Nanobody design against a bacterial MarR-family regulator

The nanobody covered a surface of helices and adjoining loops on its target, a bacterial DNA-binding transcriptional regulator of the MarR family. This patch combined aromatic and aliphatic side chains with glycines and polar residues, several of them acidic.

Target sequence: MTAQITYNECIVFLLAKANQKAQKNLKKRMKSFGLTTVQGLILGAIYEDNGLTASEIGQRLVLDNATVSGVLDRLIDGGWITKKSDENDRRVQRILLTEQANASIVNELIQVRSDANEETMNNLSLEERVLLKRLLRDLE

Starting nanobody sequence: QVQLQESGGGLVQAGGSLRLSCAASGSISDFNFIGWYRQAPGKQREFVAISVPDKTFSAGSVKGRFTISRDNAKNTVYLQMNSLEPEDTAVYYCNVNHKGREYWGQGTQVTVSA

Here is the predicted structure of the unmutated complex.
Amino acid sequence: MTAQITYNECIVFLLAKANQKAQKNLKKRMKSFGLTTVQGLILGAIYEDNGLTASEIGQRLVLDNATVSGVLDRLIDGGWITKKSDENDRRVQRILLTEQANASIVNELIQVRSDANEETMNNLSLEERVLLKRLLRDLE
Amino acid sequence: QVQLQESGGGLVQAGGSLRLSCAASGSISDFNFIGWYRQAPGKQREFVAISVPDKTFSAGSVKGRFTISRDNAKNTVYLQMNSLEPEDTAVYYCNVNHKGREYWGQGTQVTVSA
Repeated sequence: MTAQITYNECIVFLLAKANQKAQKNLKKRMKSFGLTTVQGLILGAIYEDNGLTASEIGQRLVLDNATVSGVLDRLIDGGWITKKSDENDRRVQRILLTEQANASIVNELIQVRSDANEETMNNLSLEERVLLKRLLRDLE
Repeated sequence: QVQLQESGGGLVQAGGSLRLSCAASGSISDFNFIGWYRQAPGKQREFVAISVPDKTFSAGSVKGRFTISRDNAKNTVYLQMNSLEPEDTAVYYCNVNHKGREYWGQGTQVTVSA
């Protein structure tokens, strides 16, 4: 026999509310760089692993190819990244940070992402934050 | 087709100040990145400071001494350089990256004497 739950105990609602808080906190901080939240996440991934393809970025961030392509075009237009043909296969394009998007700027962007995480979880103890992240990964 | 023109360079004694200007064609509010680089004789060009819409960043070697700012009404970006040292001697360049293309000014010479 399955117990009924109210809407505010439904996992869809709980995740949506938590995501709204997380997105708001990240968005306000990304805005000062001239970035959307998705752009900031993609730049973080490129910083951690320079030279990813668009497909690899999409796989890591669970984004479809059209979304990734559109975001990358905007990041190129904004001066954050450039595309370079792979040395061994000219059909493969690798995504690199520009000289302007140097390590100190992207390090600050990553720190701001951490600050957004801290604000989102500021009502949780250290142990609760670790558990929450583990449980969220288990839901994947 | 972005045109950039630097000005404000010159000779200054160590400990002195200079303010560099970069005038841009078009509206600087359309550029995410606008910044300053410098190149000393025999050295590679190095990052000095950069402005994004609501934040600025500077290289560790000039942090606390150099401040970048924007004046959207005058379509100009400034580099305020305080506490100058001989090591700051270089040609200073204004730069944007816009729609996948880099644009550079002609450079302005800053010379800091002991």

Residues were numbered sequentially along each chain, not by an antibody scheme. Every structure and outcome here came from computational prediction, and no affinity was measured.

In the starting model, the binder's first complementarity-determining region, CDR1, rested on target G78 to W80, Q100 and A101. CDR2 covered target S32 to G34, Q100, I105 and E108, while CDR3 met target I76, D77, G79 and Q100. The framework also took part, with binder Y37 and R45 reaching target E99. Each candidate was made from the best design so far and compared with it, and its mutations were carried forward only if it did better.

1. F33Y+N97V changed binder F33, which lay against target G79, W80, Q100 and A101, and binder N97, which touched target G79. The candidate underperformed the starting design in silico. It could not be placed reliably on the target, so its contacts were unknown. The tyrosine hydroxyl may have been hard to accommodate, but neither mutation was tested alone.

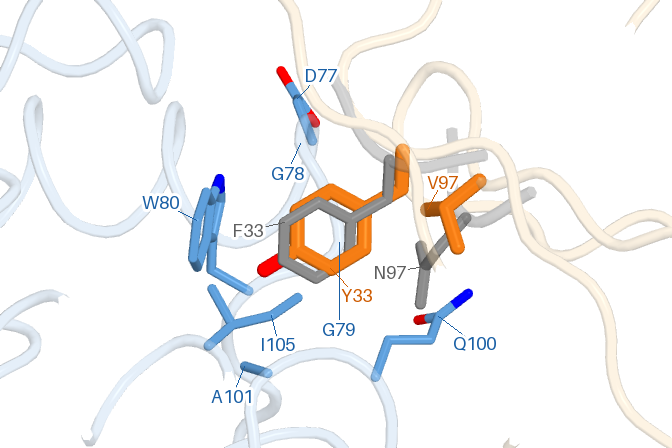
Binder F33Y+N97V near target G79, W80 and Q100, with old side chains in gray, new ones in orange and target residues in blue. Throughout, dashed lines are the polar contacts of just the one model drawn; a bond that most other predictions lack is treated as absent in the text.

2. In K55N+E102S, binder K55 had touched target S32 and F33 and formed a salt bridge with E108, while binder E102 had hydrogen-bonded to target Q100 near the negatively charged E99. In silico, the candidate roughly matched the starting design, which was retained. Binder N55 lost the salt bridge but made a backbone hydrogen bond with target S32, and binder S102 still bonded to target Q100. Relief of charge repulsion may have offset the lost attraction, or neither mattered much.

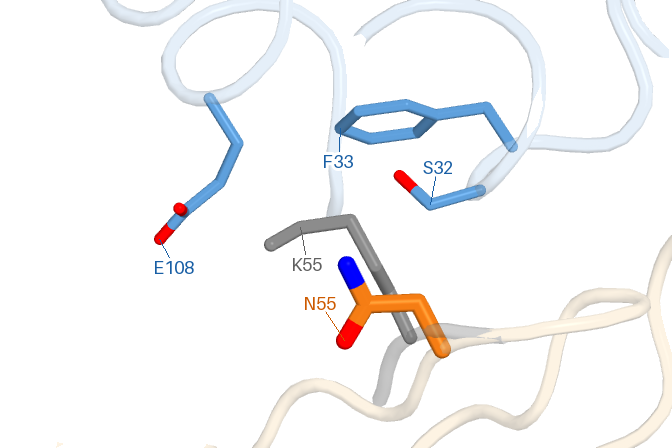
Binder K55N with target S32, F33 and E108.

3. T56I+K99R altered binder T56, which had no consistent target contact, and binder K99, whose backbone hydrogen-bonded to that of target D77. This pair outperformed the starting design in silico and was carried forward. Binder I56 still lacked a steady partner, R99 preserved the backbone bond, and E102 now also packed against target Q100. These small differences did not clearly explain the gain, although isoleucine might have helped shape CDR2.

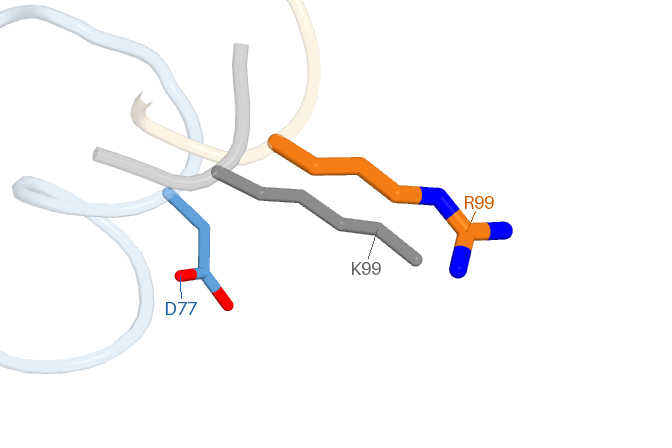
Binder K99R beside target D77.

4. F33Y+G100S involved binder F33, then touching target G79, W80, Q100, A101 and I105, and binder G100, which shared a backbone hydrogen bond with target D77. It underperformed the best design so far in silico by a wide margin, and no dependable complex emerged. Tyrosine again came under suspicion, but serine could also have disturbed a CDR3 turn, since glycine allows backbone angles that other residues adopt poorly.

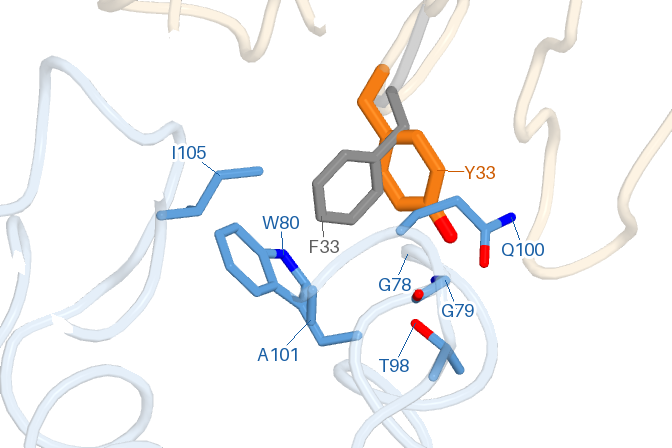
Binder F33Y, overlaid on the earlier design's pose, among target G79, W80, Q100 and A101.

5. N32R+F33L+S58M replaced binder N32, hydrogen-bonded to the backbone of target G78; binder F33, beside target W80; and binder S58, which had no regular partner. The result underperformed in silico, leaving the binding geometry uncertain. Arginine may have been too long for the backbone bond, or leucine a poor substitute for a flat ring.

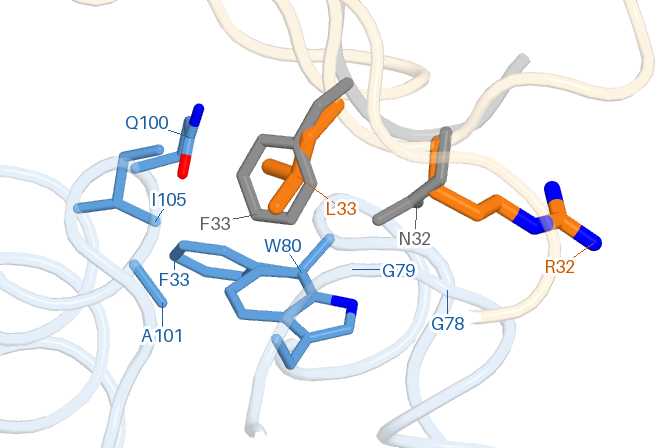
Binder N32R+F33L near target G78, G79, W80 and Q100.

6. D54N+R99N+G100I changed residues that made backbone-to-backbone hydrogen bonds: binder D54 with target S32, and binder R99 and G100 with target D77. In silico it underperformed severely, and the prediction settled on no clear placement. Side chains can affect backbone bonds by reshaping a loop, and branched isoleucine in place of glycine was one plausible source of strain.

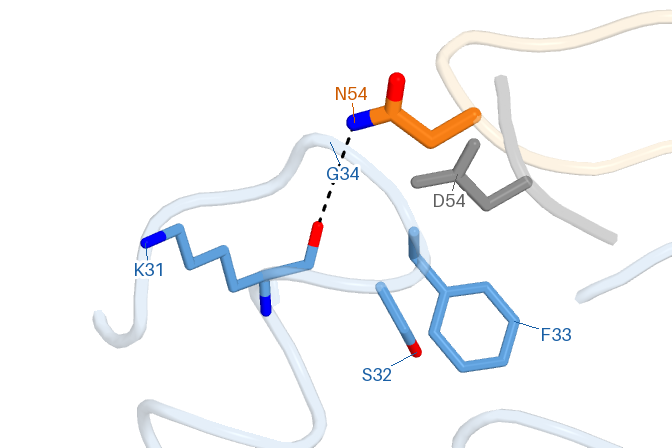
Binder D54N alongside target K31, S32, F33 and G34.

7. Before K55H+F57M+N95H, binder K55 formed its salt bridge with target E108, binder F57 rested on target F33, I105 and E108, and binder N95 only grazed target Q100. The candidate greatly underperformed in silico and gave no trustworthy complex. Because candidate 2 had tolerated losing the salt bridge, removal of the ring at 57 or added bulk at 95 seemed likelier causes.

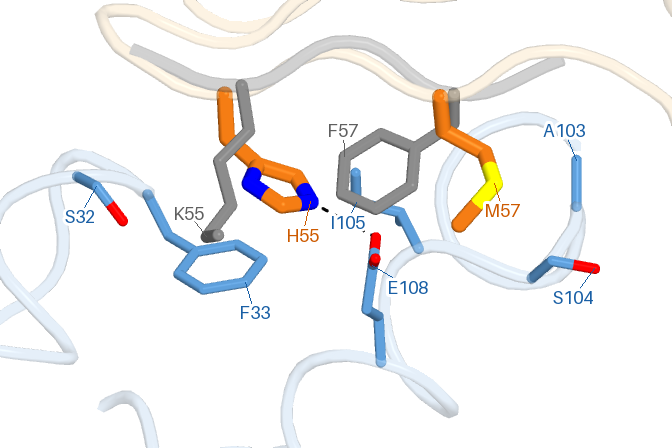
Binder K55H+F57M facing target S32, F33, I105 and E108.

8. N32L+E102T acted on binder N32 and E102, which hydrogen-bonded to the target's G78 backbone and to its Q100, respectively. This combination underperformed in silico, and its contacts could not be assigned with confidence. Leucine has no side-chain hydrogen-bonding group and threonine has a shorter reach than glutamate, so either polar link might have suffered.

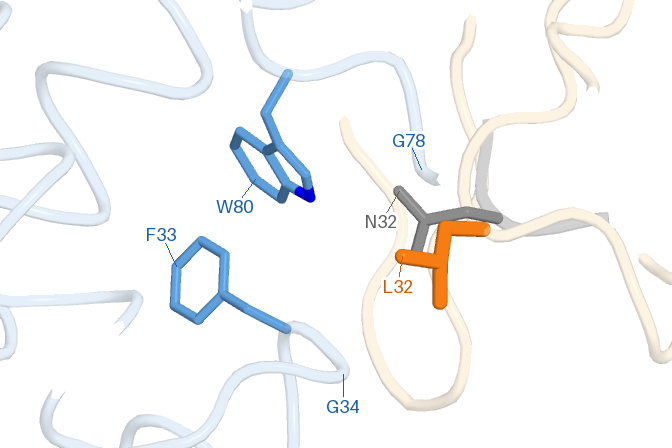
Binder N32L near target F33, G34, G78 and W80.

9. D54E+K55R lengthened neighboring side chains without changing their charges. Binder D54 had touched target S32 and bonded to its backbone, while binder K55 had contacted target S32, F33 and E108. Outperforming its parent in silico, the candidate became the best design so far. Binder E54 preserved the old contacts, and R55 kept the salt bridge with target E108 while adding a hydrogen bond to target S32. Arginine's broad guanidinium group may have served both partners, although its effect was not separated from that of D54E.

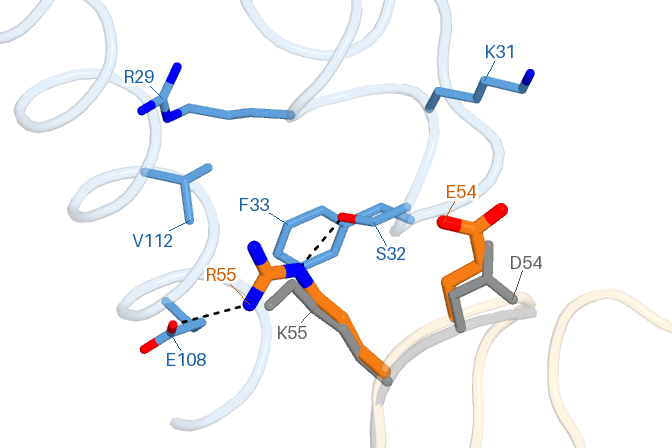
Binder D54E+K55R with target S32, F33 and E108.

10. S29R+P53A+N97V spanned the CDRs. Binder S29 had no persistent contact, binder P53 lay against target F33 and G34, and binder N97 touched target G79. The candidate outperformed the best design so far in silico by a large margin, and all three mutations were kept. Binder R29 made no steady contact, A53 retained target F33, and binder V97 reached both target G79 and Q100. Binder Y37, F47 and N95 gained packing with target E99, S104 and Q100, respectively, while binder I50 lost target Q100, binder V52 lost target F33, and binder R99 lost its backbone bond. The nanobody had apparently reseated itself, perhaps helped by compact, nonpolar valine and a less constrained CDR2. No single mutation could be credited, but the presence of N97V here pointed toward F33Y as the trouble in candidate 1.

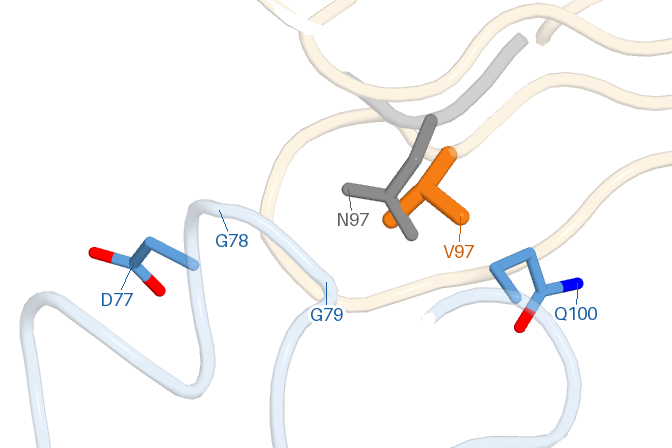
Binder N97V beside target D77, G78, G79 and Q100.

11. F33L+I50L+R55Y exchanged binder F33 at the target's W80 patch, binder I50 against target I105, and binder R55 beside target S32, F33 and E108. It underperformed heavily in silico, with no convincing arrangement on the target. As in candidate 5, leucine may have failed to cover the area of the ring at 33, though the other mutations could have contributed.

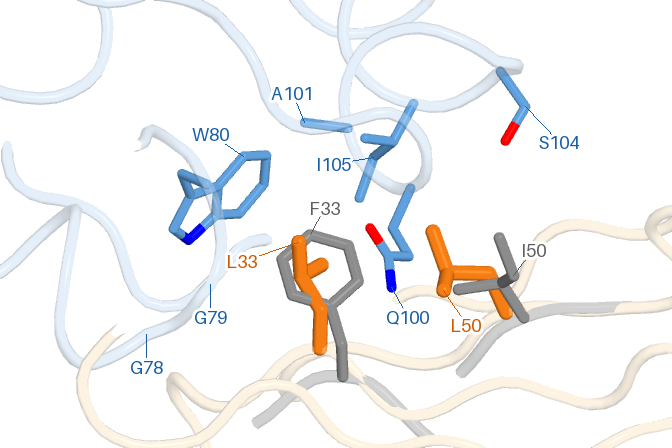
Binder F33L+I50L among target G79, W80, Q100 and I105.

12. R55L+F57L put leucines in place of binder R55, the salt-bridge partner of target E108, and binder F57, which covered target F33, I105 and E108. In silico, the pair underperformed by far. Binder L55 touched target F33 and made a backbone bond with target S32, but lacked the salt bridge. Binder L57 met target S104, I105 and E108 and no longer reached target F33. Losing the contact between aromatic rings, perhaps together with the charge pair, probably outweighed a new contact between binder F33 and target I105.

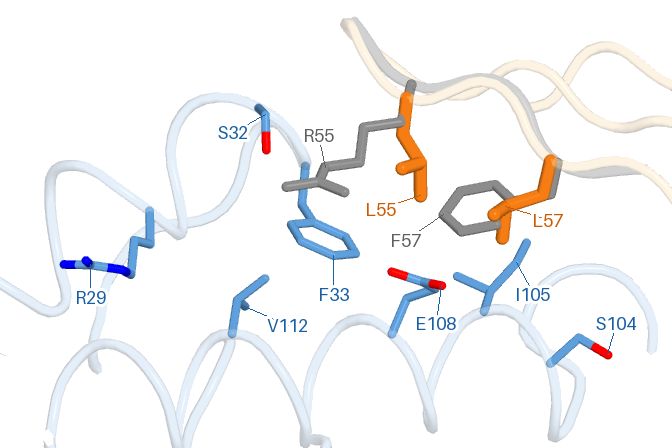
Binder R55L+F57L facing target S32, F33, S104, I105 and E108.

13. I50H+R99P+E102S altered binder I50, resting on target I105; binder R99, just brushing target D77; and binder E102, bonded to target Q100. The candidate strongly underperformed in silico. Binder H50 touched target Q100 and I105, binder P99 met target D77, and binder S102 kept the hydrogen bond. However, binder F33, N95 and V97 lost packing with target A101, Q100 and G79, respectively. Since E102S had been tolerated in candidate 2, a polar ring against target I105 or a proline restricting CDR3 was the more probable cause.

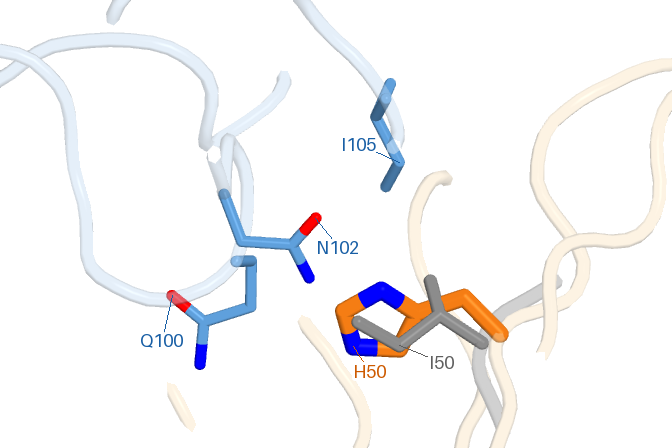
Binder I50H near target Q100, N102 and I105.

14. F33E+I50V changed the binder ring that contacted target G79, W80, Q100 and A101, along with the isoleucine next to target I105. It underperformed sharply in silico, and its position on the target remained unresolved. Burying a carboxylate is costly, so glutamate probably suited this site poorly, while the shorter valine may have loosened nearby packing.

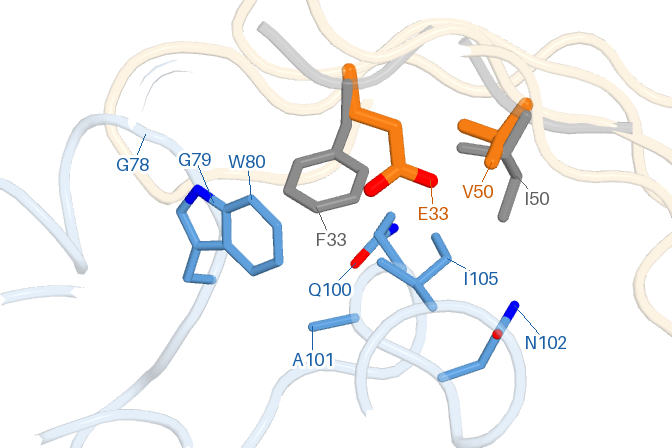
Binder F33E+I50V, overlaid on the earlier design's pose, near target W80, Q100, A101 and I105.

15. In F57N+N95G+R99P, binder F57 had lain across target F33, I105 and E108, binder N95 had packed and hydrogen-bonded with target Q100, and binder R99 had lightly touched target D77. Underperformance in silico was large. Binder N57 hydrogen-bonded to target S104 and E108, and binder V52 reached target I105, but binder G95 and P99 had no lasting contacts. Binder Y37 and R45 also lost target E99, and binder F47 lost target N102. The new hydrogen bonds apparently could not make up for the missing aromatic, CDR3 and framework contacts.

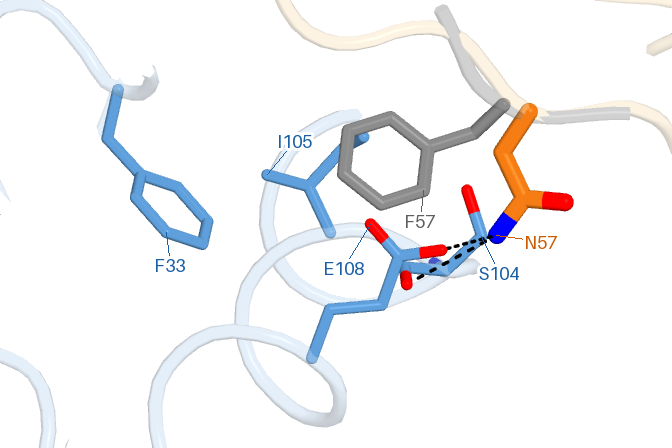
Binder F57N with target F33, S104, I105 and E108.

16. N32E+I50V+E102I replaced binder N32, bonded to the backbone of target G78; binder I50, against target I105; and binder E102, bonded to target Q100 near E99. The candidate underperformed the best design so far in silico. The new residues still touched target G78, I105 and Q100, respectively, but the hydrogen bonds were gone. Binder W104 gained target E99, while binder V97 lost target G79. As suspected in candidate 8, the polar links may have mattered, here more than relief of the repulsion from target E99.

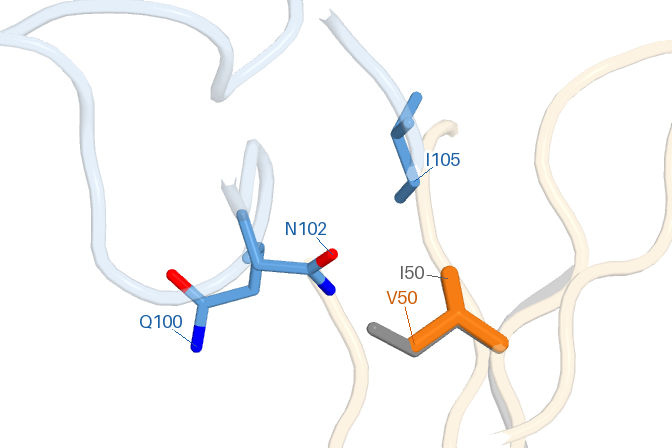
Binder I50V beside target Q100, N102 and I105.

The best design overall was candidate 10, which carried S29R+P53A+D54E+K55R+T56I+N97V+K99R. It far outperformed the starting nanobody in silico, and its interface was predicted with confidence.

Final nanobody sequence: QVQLQESGGGLVQAGGSLRLSCAASGSIRDFNFIGWYRQAPGKQREFVAISVAERIFSAGSVKGRFTISRDNAKNTVYLQMNSLEPEDTAVYYCNVVHRGREYWGQGTQVTVSA

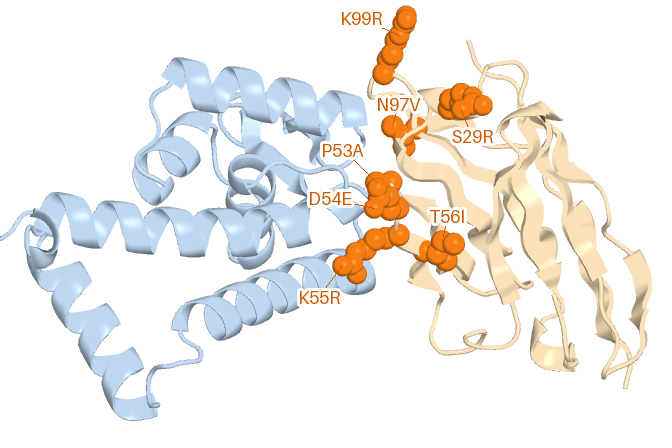
The whole final complex, with the target in pale blue, the binder in pale orange and side chains that differ from the start as orange spheres.

Because mutations came in groups, the preferences at single positions remained inferences. The predictions favored an interface built on binder phenylalanines: F33 against target G79, W80, Q100 and A101, and F57 against target F33, I105 and E108. Between them they favored binder isoleucine at 50, against target I105. The preferred binder also had compact nonpolar residues at 53 and 97, glutamate at 54, and an arginine at 55 that reached both target S32 and E108.

Around this packing, the predictions favored hydrogen bonds from binder N32 to the target G78 backbone and from polar binder residues at 95 and 102 to target Q100. They also favored keeping binder G100 beside target D77, and framework Y37 and R45 against target E99. The changes to avoid for predicted binding were adding a hydroxyl or charge at binder 33, trading either phenylalanine for a nonaromatic residue, restricting the CDR3 backbone at 99 or 100, and replacing the binder's hydrogen-bonding side chains at 32, 55 or 102 with aliphatic ones.